# Shaping a nanobody against a Thalassotalea single-stranded DNA-binding protein

The starting design is a 126-residue nanobody that rests its CDR2 and CDR3 loops on a strand-rich face of the target, a single-stranded DNA-binding protein from Thalassotalea, or possibly one domain of it. All structures here are modeled, so every effect on binding is a prediction, not a measurement.

Target: MGHSTPDHKWQQCQLVLAGNLVAKPDIRYRANPAIPVCEFVIATHHRWFDKSSNSFKDWTTYLTCFAQGDMLEREFIHADKGQLVMLTGKLSGDGNKHLVWVNDISVLGKGLAQSINQLHMQATLVSEVKLMQTQNNVAMAEFTIQCRQSGMPAKYASVQRLVHVFGKSAQYLADKAQTGQQLLLEGHLAQQNEQKQLQLIDTRRVIICPE

Starting binder: EVQLQASGGGLVQAGGSLRLSCAASGRTSDIFAMAWFRQAPGKEREFVTAIDVNRGILSYTDSVKGRFTISRDNAKNTVYLEMNSLKPEDTAVYYCATATDPGVLSITDEEIYDYWGQGTQVTVSS

Here is the predicted structure of the unmutated complex.
Amino acid sequence: MGHSTPDHKWQQCQLVLAGNLVAKPDIRYRANPAIPVCEFVIATHHRWFDKSSNSFKDWTTYLTCFAQGDMLEREFIHADKGQLVMLTGKLSGDGNKHLVWVNDISVLGKGLAQSINQLHMQATLVSEVKLMQTQNNVAMAEFTIQCRQSGMPAKYASVQRLVHVFGKSAQYLADKAQTGQQLLLEGHLAQQNEQKQLQLIDTRRVIICPE
Amino acid sequence: EVQLQASGGGLVQAGGSLRLSCAASGRTSDIFAMAWFRQAPGKEREFVTAIDVNRGILSYTDSVKGRFTISRDNAKNTVYLEMNSLKPEDTAVYYCATATDPGVLSITDEEIYDYWGQGTQVTVSS
């Protein structure tokens, strides 16, 4: 009887963003092969009504994106500061700088105050779930996930991200989730610090996958 | 560069209360988290409580939940620790710390804190 090696599994990560270009894109060319590349930032906007202050609250998330290839040479090469773009992508970067790896991008004209920021992904829980709270006594769970994504160079395919879950789901995850479990996440990208461009995941829904 | 001045320690009987404060000065605009750690004699320094000033997230170690409260004076870059129902096990040097360079680590992780106060002694007698 032979021993089998566990299969290496790729996990899904699907990000849809619509937001405004923070600056004119600076397209550069890498050598051998010569391909266009661009690192750029989009601003995404979240607005919600806060009953405790009886006012709207605003949150702007700046997301650093990386794109390459022919998509940059169609309409994006002519894009300018403040224009609205829509893109699909995945998570990328390393411990010092988090990126959105762009799969496709469209330029949509004038910028808008409204945004799209939707993330759906499979992930592996790689830390304990730490139970915390907001200043308004809303429960919050914090944990780290890892995602192994296909369709990227191997050195960028595995990413880690901090995840926040609010409300009753936070307590449930703190009680039930175990390191090594597969999770399904639905939420959006947020940032921990604007100047460091480090990302975290604010979730709407987290599902612990069965064995 | 951030300088931290902690104060408010002292000797108190079990069941008593103390209030610690920690004032931050210097380049305080980059601070995203402020925390209290403690080190009892012969033990490693351990996390007590922290606040993420940008996201409004609070964390407490289990042994102090319900007894200790962290708060912040927004205008003065000062963090406070209200300690109630003190136990002899709370005896330690209490250090405040700030973090300006976030990563994937939690605000409960000592490694993110890059500026530290000199500590203030809290002693709880039986």

Numbering is sequential along each chain, without an antibody scheme. In CDR2, binder Arg55 forms a salt bridge with target Asp202, and binder Ile57 lies against target Met132, Met140 and Phe166. CDR3 reaches target Lys130, Glu142 and the loop around Gln192.

Each mutant carries replacements in the binder and is compared with the working design, the best so far.

## 1. Gly56Ile and Ile57Thr

Q: Is this mutant predicted to bind better, worse or the same?

A: Worse, with no reliable pose. Gly56 makes a backbone hydrogen bond with target Gln135, and Ile57 covers a nonpolar patch. Added bulk at the first or polarity at the second could be responsible.

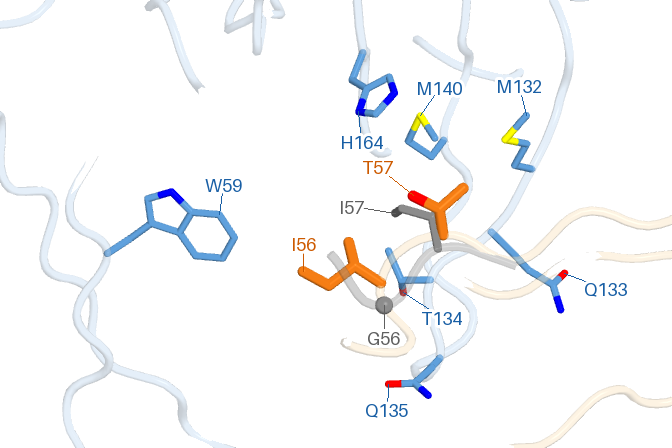
Gly56Ile and Ile57Thr laid onto the earlier pose near target Gln135 and Met140, with old side chains gray, new ones orange and target residues blue. Here and below, any dashes link polar atoms that lie close in one sampled model; a bond that most other predictions lack is treated as absent in the text.

## 2. Phe32Tyr and Ser59Tyr

Q: What do these replacements do to the predicted strength of the complex?

A: They weaken it, leaving the pose uncertain. Phe32 in CDR1 only grazes target Gln192, while Ser59 sits against target Met132. A tyrosine may crowd that methionine, but the two effects cannot be separated.

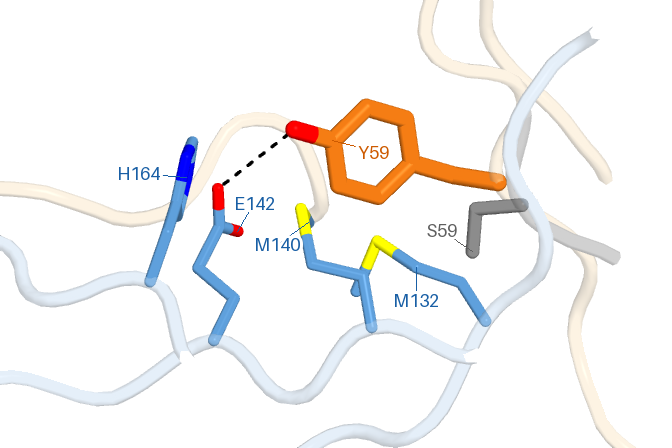
Ser59Tyr near target Met132 and Met140.

## 3. Asp52Met

Q: Does this replacement tend to improve or spoil modeled binding?

A: It tends to improve it. Asp52 in CDR2 has no steady partner, whereas methionine rests on target His164, and binder Ile107 gains a backbone hydrogen bond to target Glu142. Removing a negative charge near that glutamate plausibly helps. This becomes the working design.

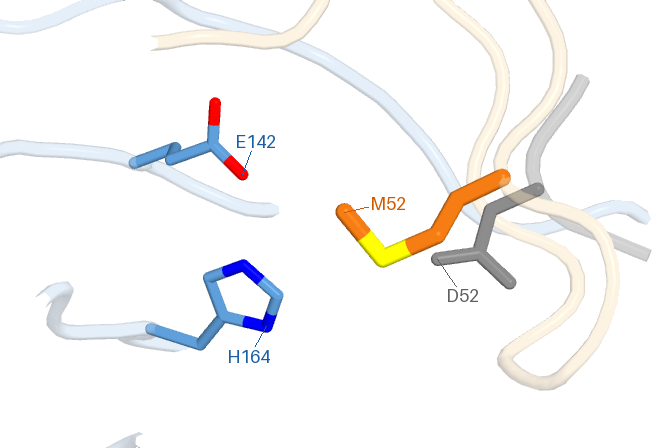
Asp52Met with target Glu142 and His164.

## 4. Ile57Val

Q: In which direction does this push predicted binding?

A: Downward. Valine keeps target Met132 and Met140 but loses Phe166, suggesting that isoleucine's extra carbon supplies useful reach.

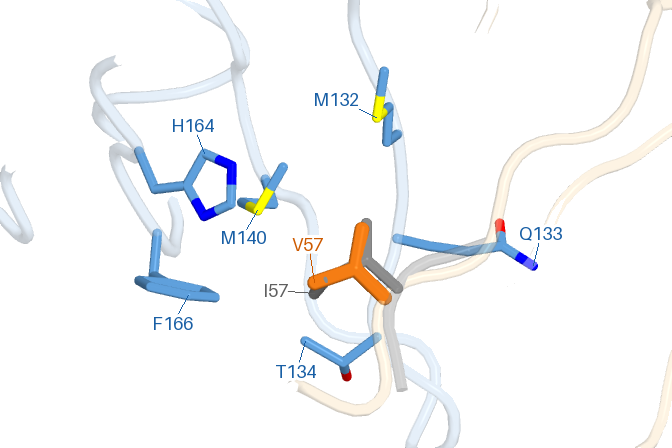
Ile57Val among target Met132, Met140 and Phe166.

## 5. Arg55Val, Gly56Arg and Asp109Val

Q: Is this mutant expected to bind more or less avidly?

A: Far less avidly, it seems, with no dependable pose. Valine cannot reproduce Arg55's salt bridge to target Asp202 or hydrogen bond to His164. That is a plausible cause, though Gly56 also gains bulk beside target Gln135. Asp109 in CDR3 only brushes target Lys130.

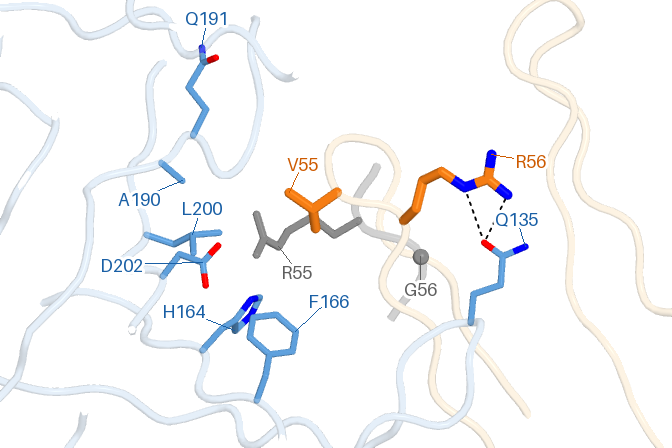
Arg55Val and Gly56Arg near target Gln135, His164 and Asp202.

## 6. Ser106Asp

Q: Is predicted binding better, worse or the same?

A: Far worse, and no convincing pose emerges. Ser106 in CDR3 hydrogen-bonds to target Glu142. Aspartate is larger and would face a like charge, so this spot probably suits a small, neutral donor.

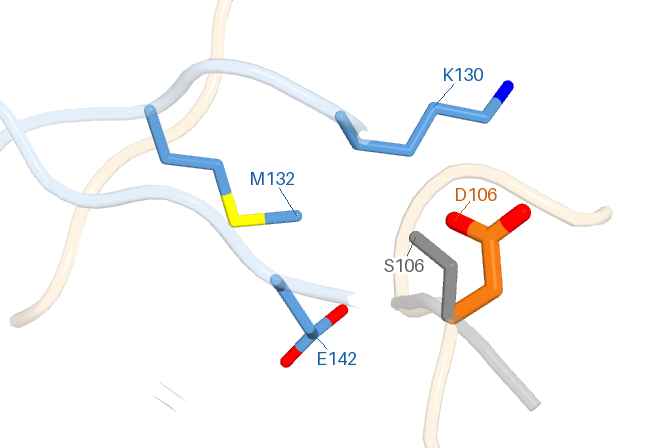
Ser106Asp laid onto the earlier pose, near target Lys130 and Glu142.

## 7. Gly103Tyr

Q: What does this do to the complex's modeled strength?

A: It weakens it greatly, and the pose becomes uncertain. Gly103 hydrogen-bonds through its backbone to target Gln192. CDR3 may need glycine's flexibility here, or simply lack room for a ring.

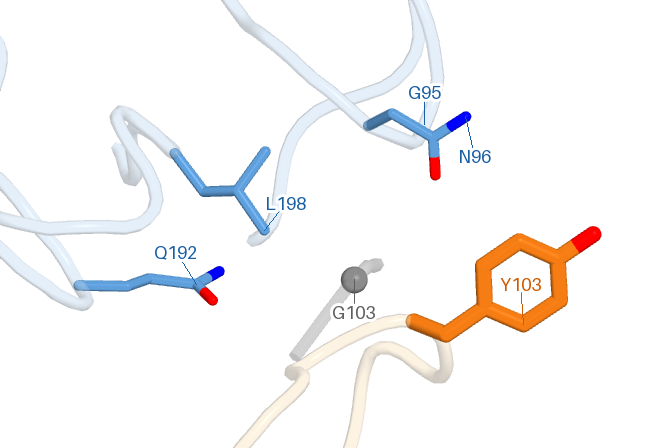
Gly103Tyr near target Asn96, Gln192 and Leu198.

## 8. Ile57Phe

Q: Does this tend to improve or spoil predicted binding?

A: It tends to spoil it badly, leaving no trustworthy pose. Phenylalanine is nonpolar, like target Met132, Met140 and Phe166 around it. With valine also losing ground, the patch appears to select for isoleucine's size and shape.

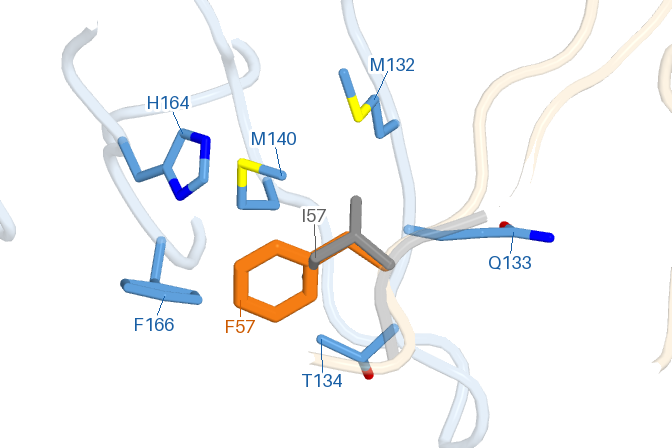
Ile57Phe among target Met132, Met140 and Phe166.

## 9. Thr100Arg

Q: Which way does this push computed binding?

A: Sharply upward. Thr100 in CDR3 hardly meets target Lys196, while Arg100 makes a backbone hydrogen bond to target Asn193. Binder Asp101 and Pro102 gain contact with target Leu198 and Leu162, respectively. The loop may sit better, though the contacts do not explain why arginine helps so much. This becomes the working design.

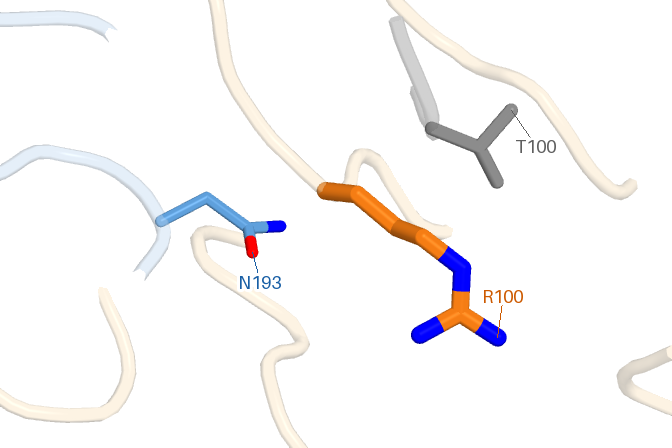
Thr100Arg beside target Asn193.

## 10. Phe32Leu and Leu58His

Q: Does the modeled binder now hold on more or less avidly?

A: Less avidly, it seems. His58 keeps the backbone pairing with target Gln133 and adds a hydrogen bond to Thr134's backbone. However, Leu32 largely loses phenylalanine's contact with target Gln192, and binder Asp30 and Arg100 lose their bonds to target Asn193. Those losses may outweigh the gain.

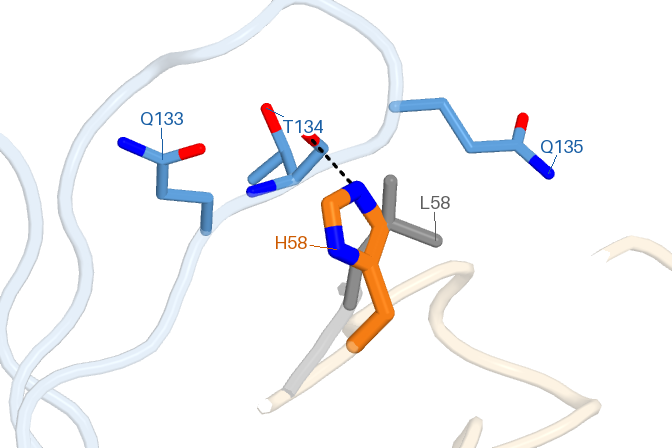
Leu58His along target Gln133, Thr134 and Gln135.

## 11. Phe32Leu, Ser59Val and Pro102Asn

Q: Is this mutant predicted to be better, worse or the same?

A: Better. Leu32 keeps contact with target Gln192 this time, while Asn102 touches Leu162 and Gln192 more lightly than proline does. Val59 spans target Met132 and Met140, where serine meets only Met132, and binder Leu58 now pairs with target Gln135's backbone. Fuller nonpolar coverage may help, but this mutant cannot assign credit. All three replacements enter the working design.

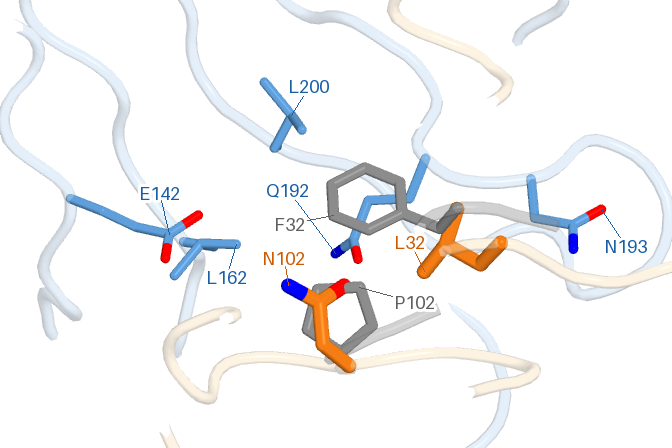
Pro102Asn and Phe32Leu near target Leu162, Gln192 and Asn193.

## 12. Arg55His, Leu58Thr and Ser106Tyr

Q: What happens to the predicted strength of the complex?

A: It falls steeply, with no settled pose. Histidine is shorter than arginine and mostly neutral, so a poor partner for target Asp202. Threonine changes the side chain against target Gln135, and tyrosine may crowd target Glu142. Any of these could contribute.

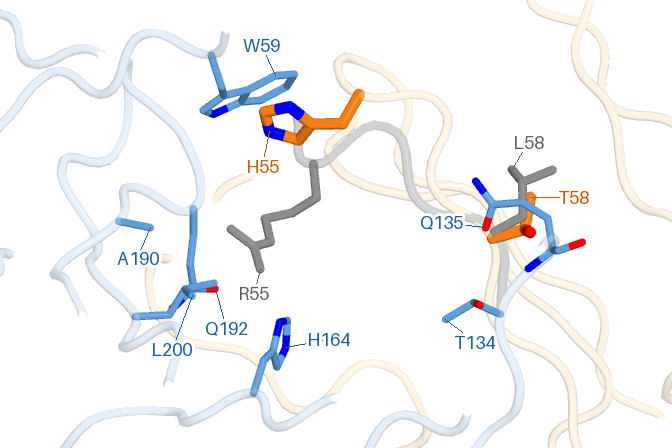
Arg55His and Leu58Thr laid onto the earlier pose, near target Gln135, His164 and Leu200.

## 13. Leu58Val

Q: Does this tend to improve or spoil computed binding?

A: It tends to spoil it. Position 58 switches its backbone pairing from target Gln135 back to Gln133, displacing binder Tyr60 from that role, and binder Met52 loses target Met140. Branching next to the backbone may favor this other alignment.

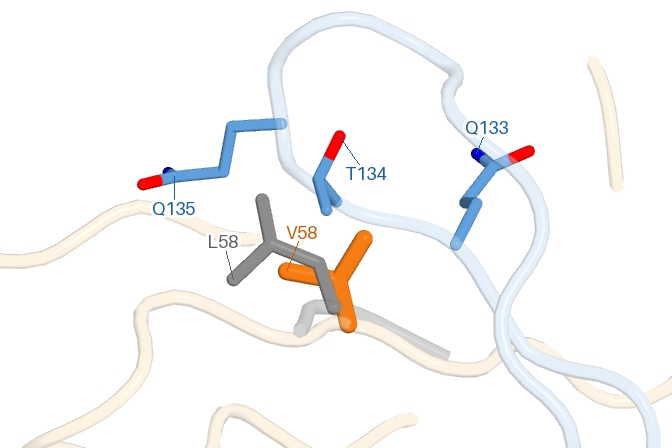
Leu58Val near target Gln133 and Gln135, with the old binder laid onto the new pose.

## 14. Val104Ala

Q: In which direction does this push modeled binding?

A: Sharply downward. Alanine keeps the backbone hydrogen bond to target Thr144 and still touches Gln160, but loses valine's packing against Thr144 and Arg161. Binder Leu58 also loses its bonds to target Gln135. Valine's methyl groups probably anchor CDR3.

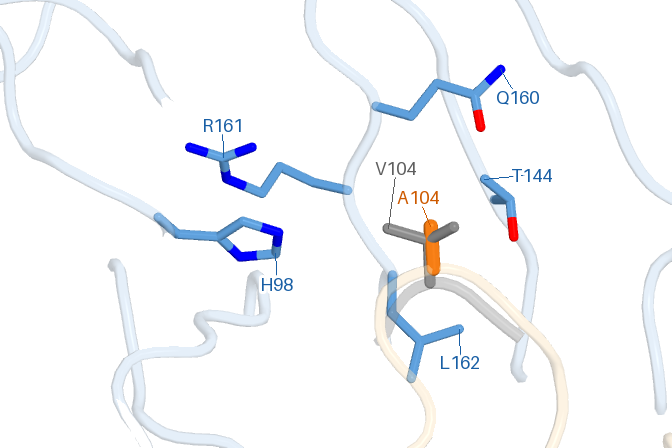
Val104Ala among target Thr144, Gln160 and Arg161.

## 15. Asn54His and Leu58His

Q: Is this mutant expected to bind more or less avidly?

A: More avidly, it seems. Asn54 in CDR2 bonds to target Gln192's backbone and touches Asn193. His54 instead hydrogen-bonds to Gln191 and lies along Gln191 through Glu194, while His58 preserves leucine's contacts with target Gln135. The ring's broader fit at 54 may explain the gain, though neither replacement is tested alone. Both enter the working design.

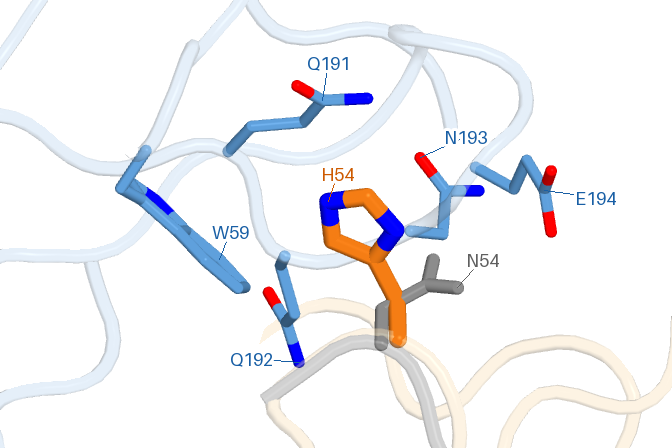
Asn54His beside target Gln191, Gln192, Asn193 and Glu194.

## 16. Val59Ser

Q: Is predicted binding better, worse or the same?

A: Far worse. Serine keeps target Met132 but loses Met140, and the pose shifts, with binder Phe47 and Met52 also losing methionine contacts. This reversal isolates Val59 and suggests that its compact, nonpolar side chain holds the patch together.

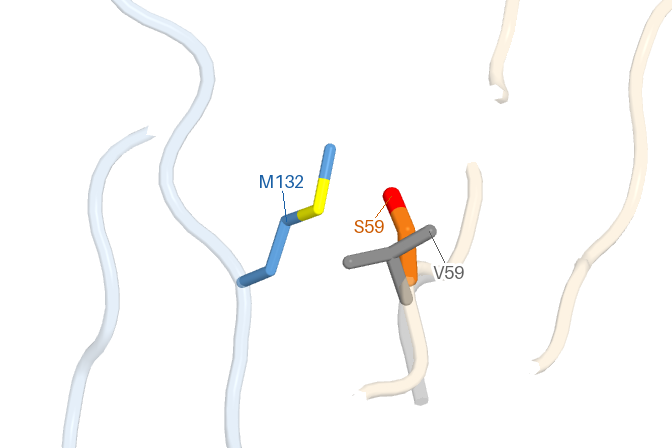
Val59Ser beside target Met132, with the old binder laid onto the new pose.

## What the target wants

The best design is mutant 15, carrying Phe32Leu, Asp52Met, Asn54His, Leu58His, Ser59Val, Thr100Arg and Pro102Asn. It is predicted to bind far better than the start, with a confidently modeled interface.

Final binder: EVQLQASGGGLVQAGGSLRLSCAASGRTSDILAMAWFRQAPGKEREFVTAIMVHRGIHVYTDSVKGRFTISRDNAKNTVYLEMNSLKPEDTAVYYCATARDNGVLSITDEEIYDYWGQGTQVTVSS

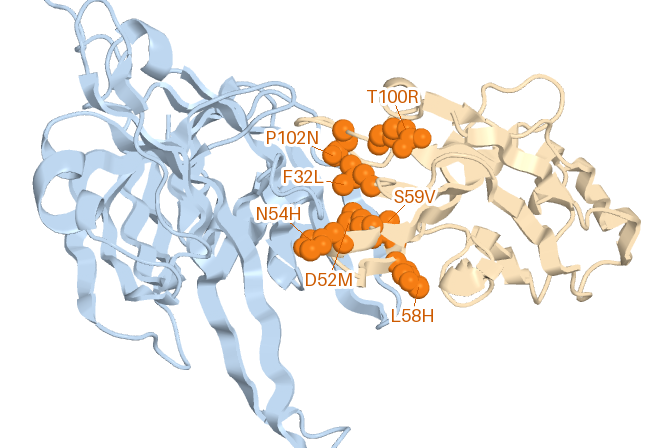
The final complex, with the target pale blue, the binder pale orange and side chains that differ from the start as orange spheres.

The predictions favor well-fitted nonpolar side chains over target Met132, Met140, His164 and Phe166, supplied by binder Met52, Ile57 and Val59. They also favor Val104 against target Thr144 and Arg161, a small hydrogen-bond donor at 106 facing target Glu142, glycine at 103 and arginine at 100.

With less certainty, because these positions change only alongside others, they favor Arg55 opposite target Asp202, glycine at 56 and His54 along target Gln191 through Glu194. Leucine or histidine at 58 accommodates backbone pairing with target Gln135.

The predictions argue against shrinking binder positions 57, 59 or 104, placing valine at 58, adding aromatic rings at 57 or 103, or setting a negative charge beside target Glu142.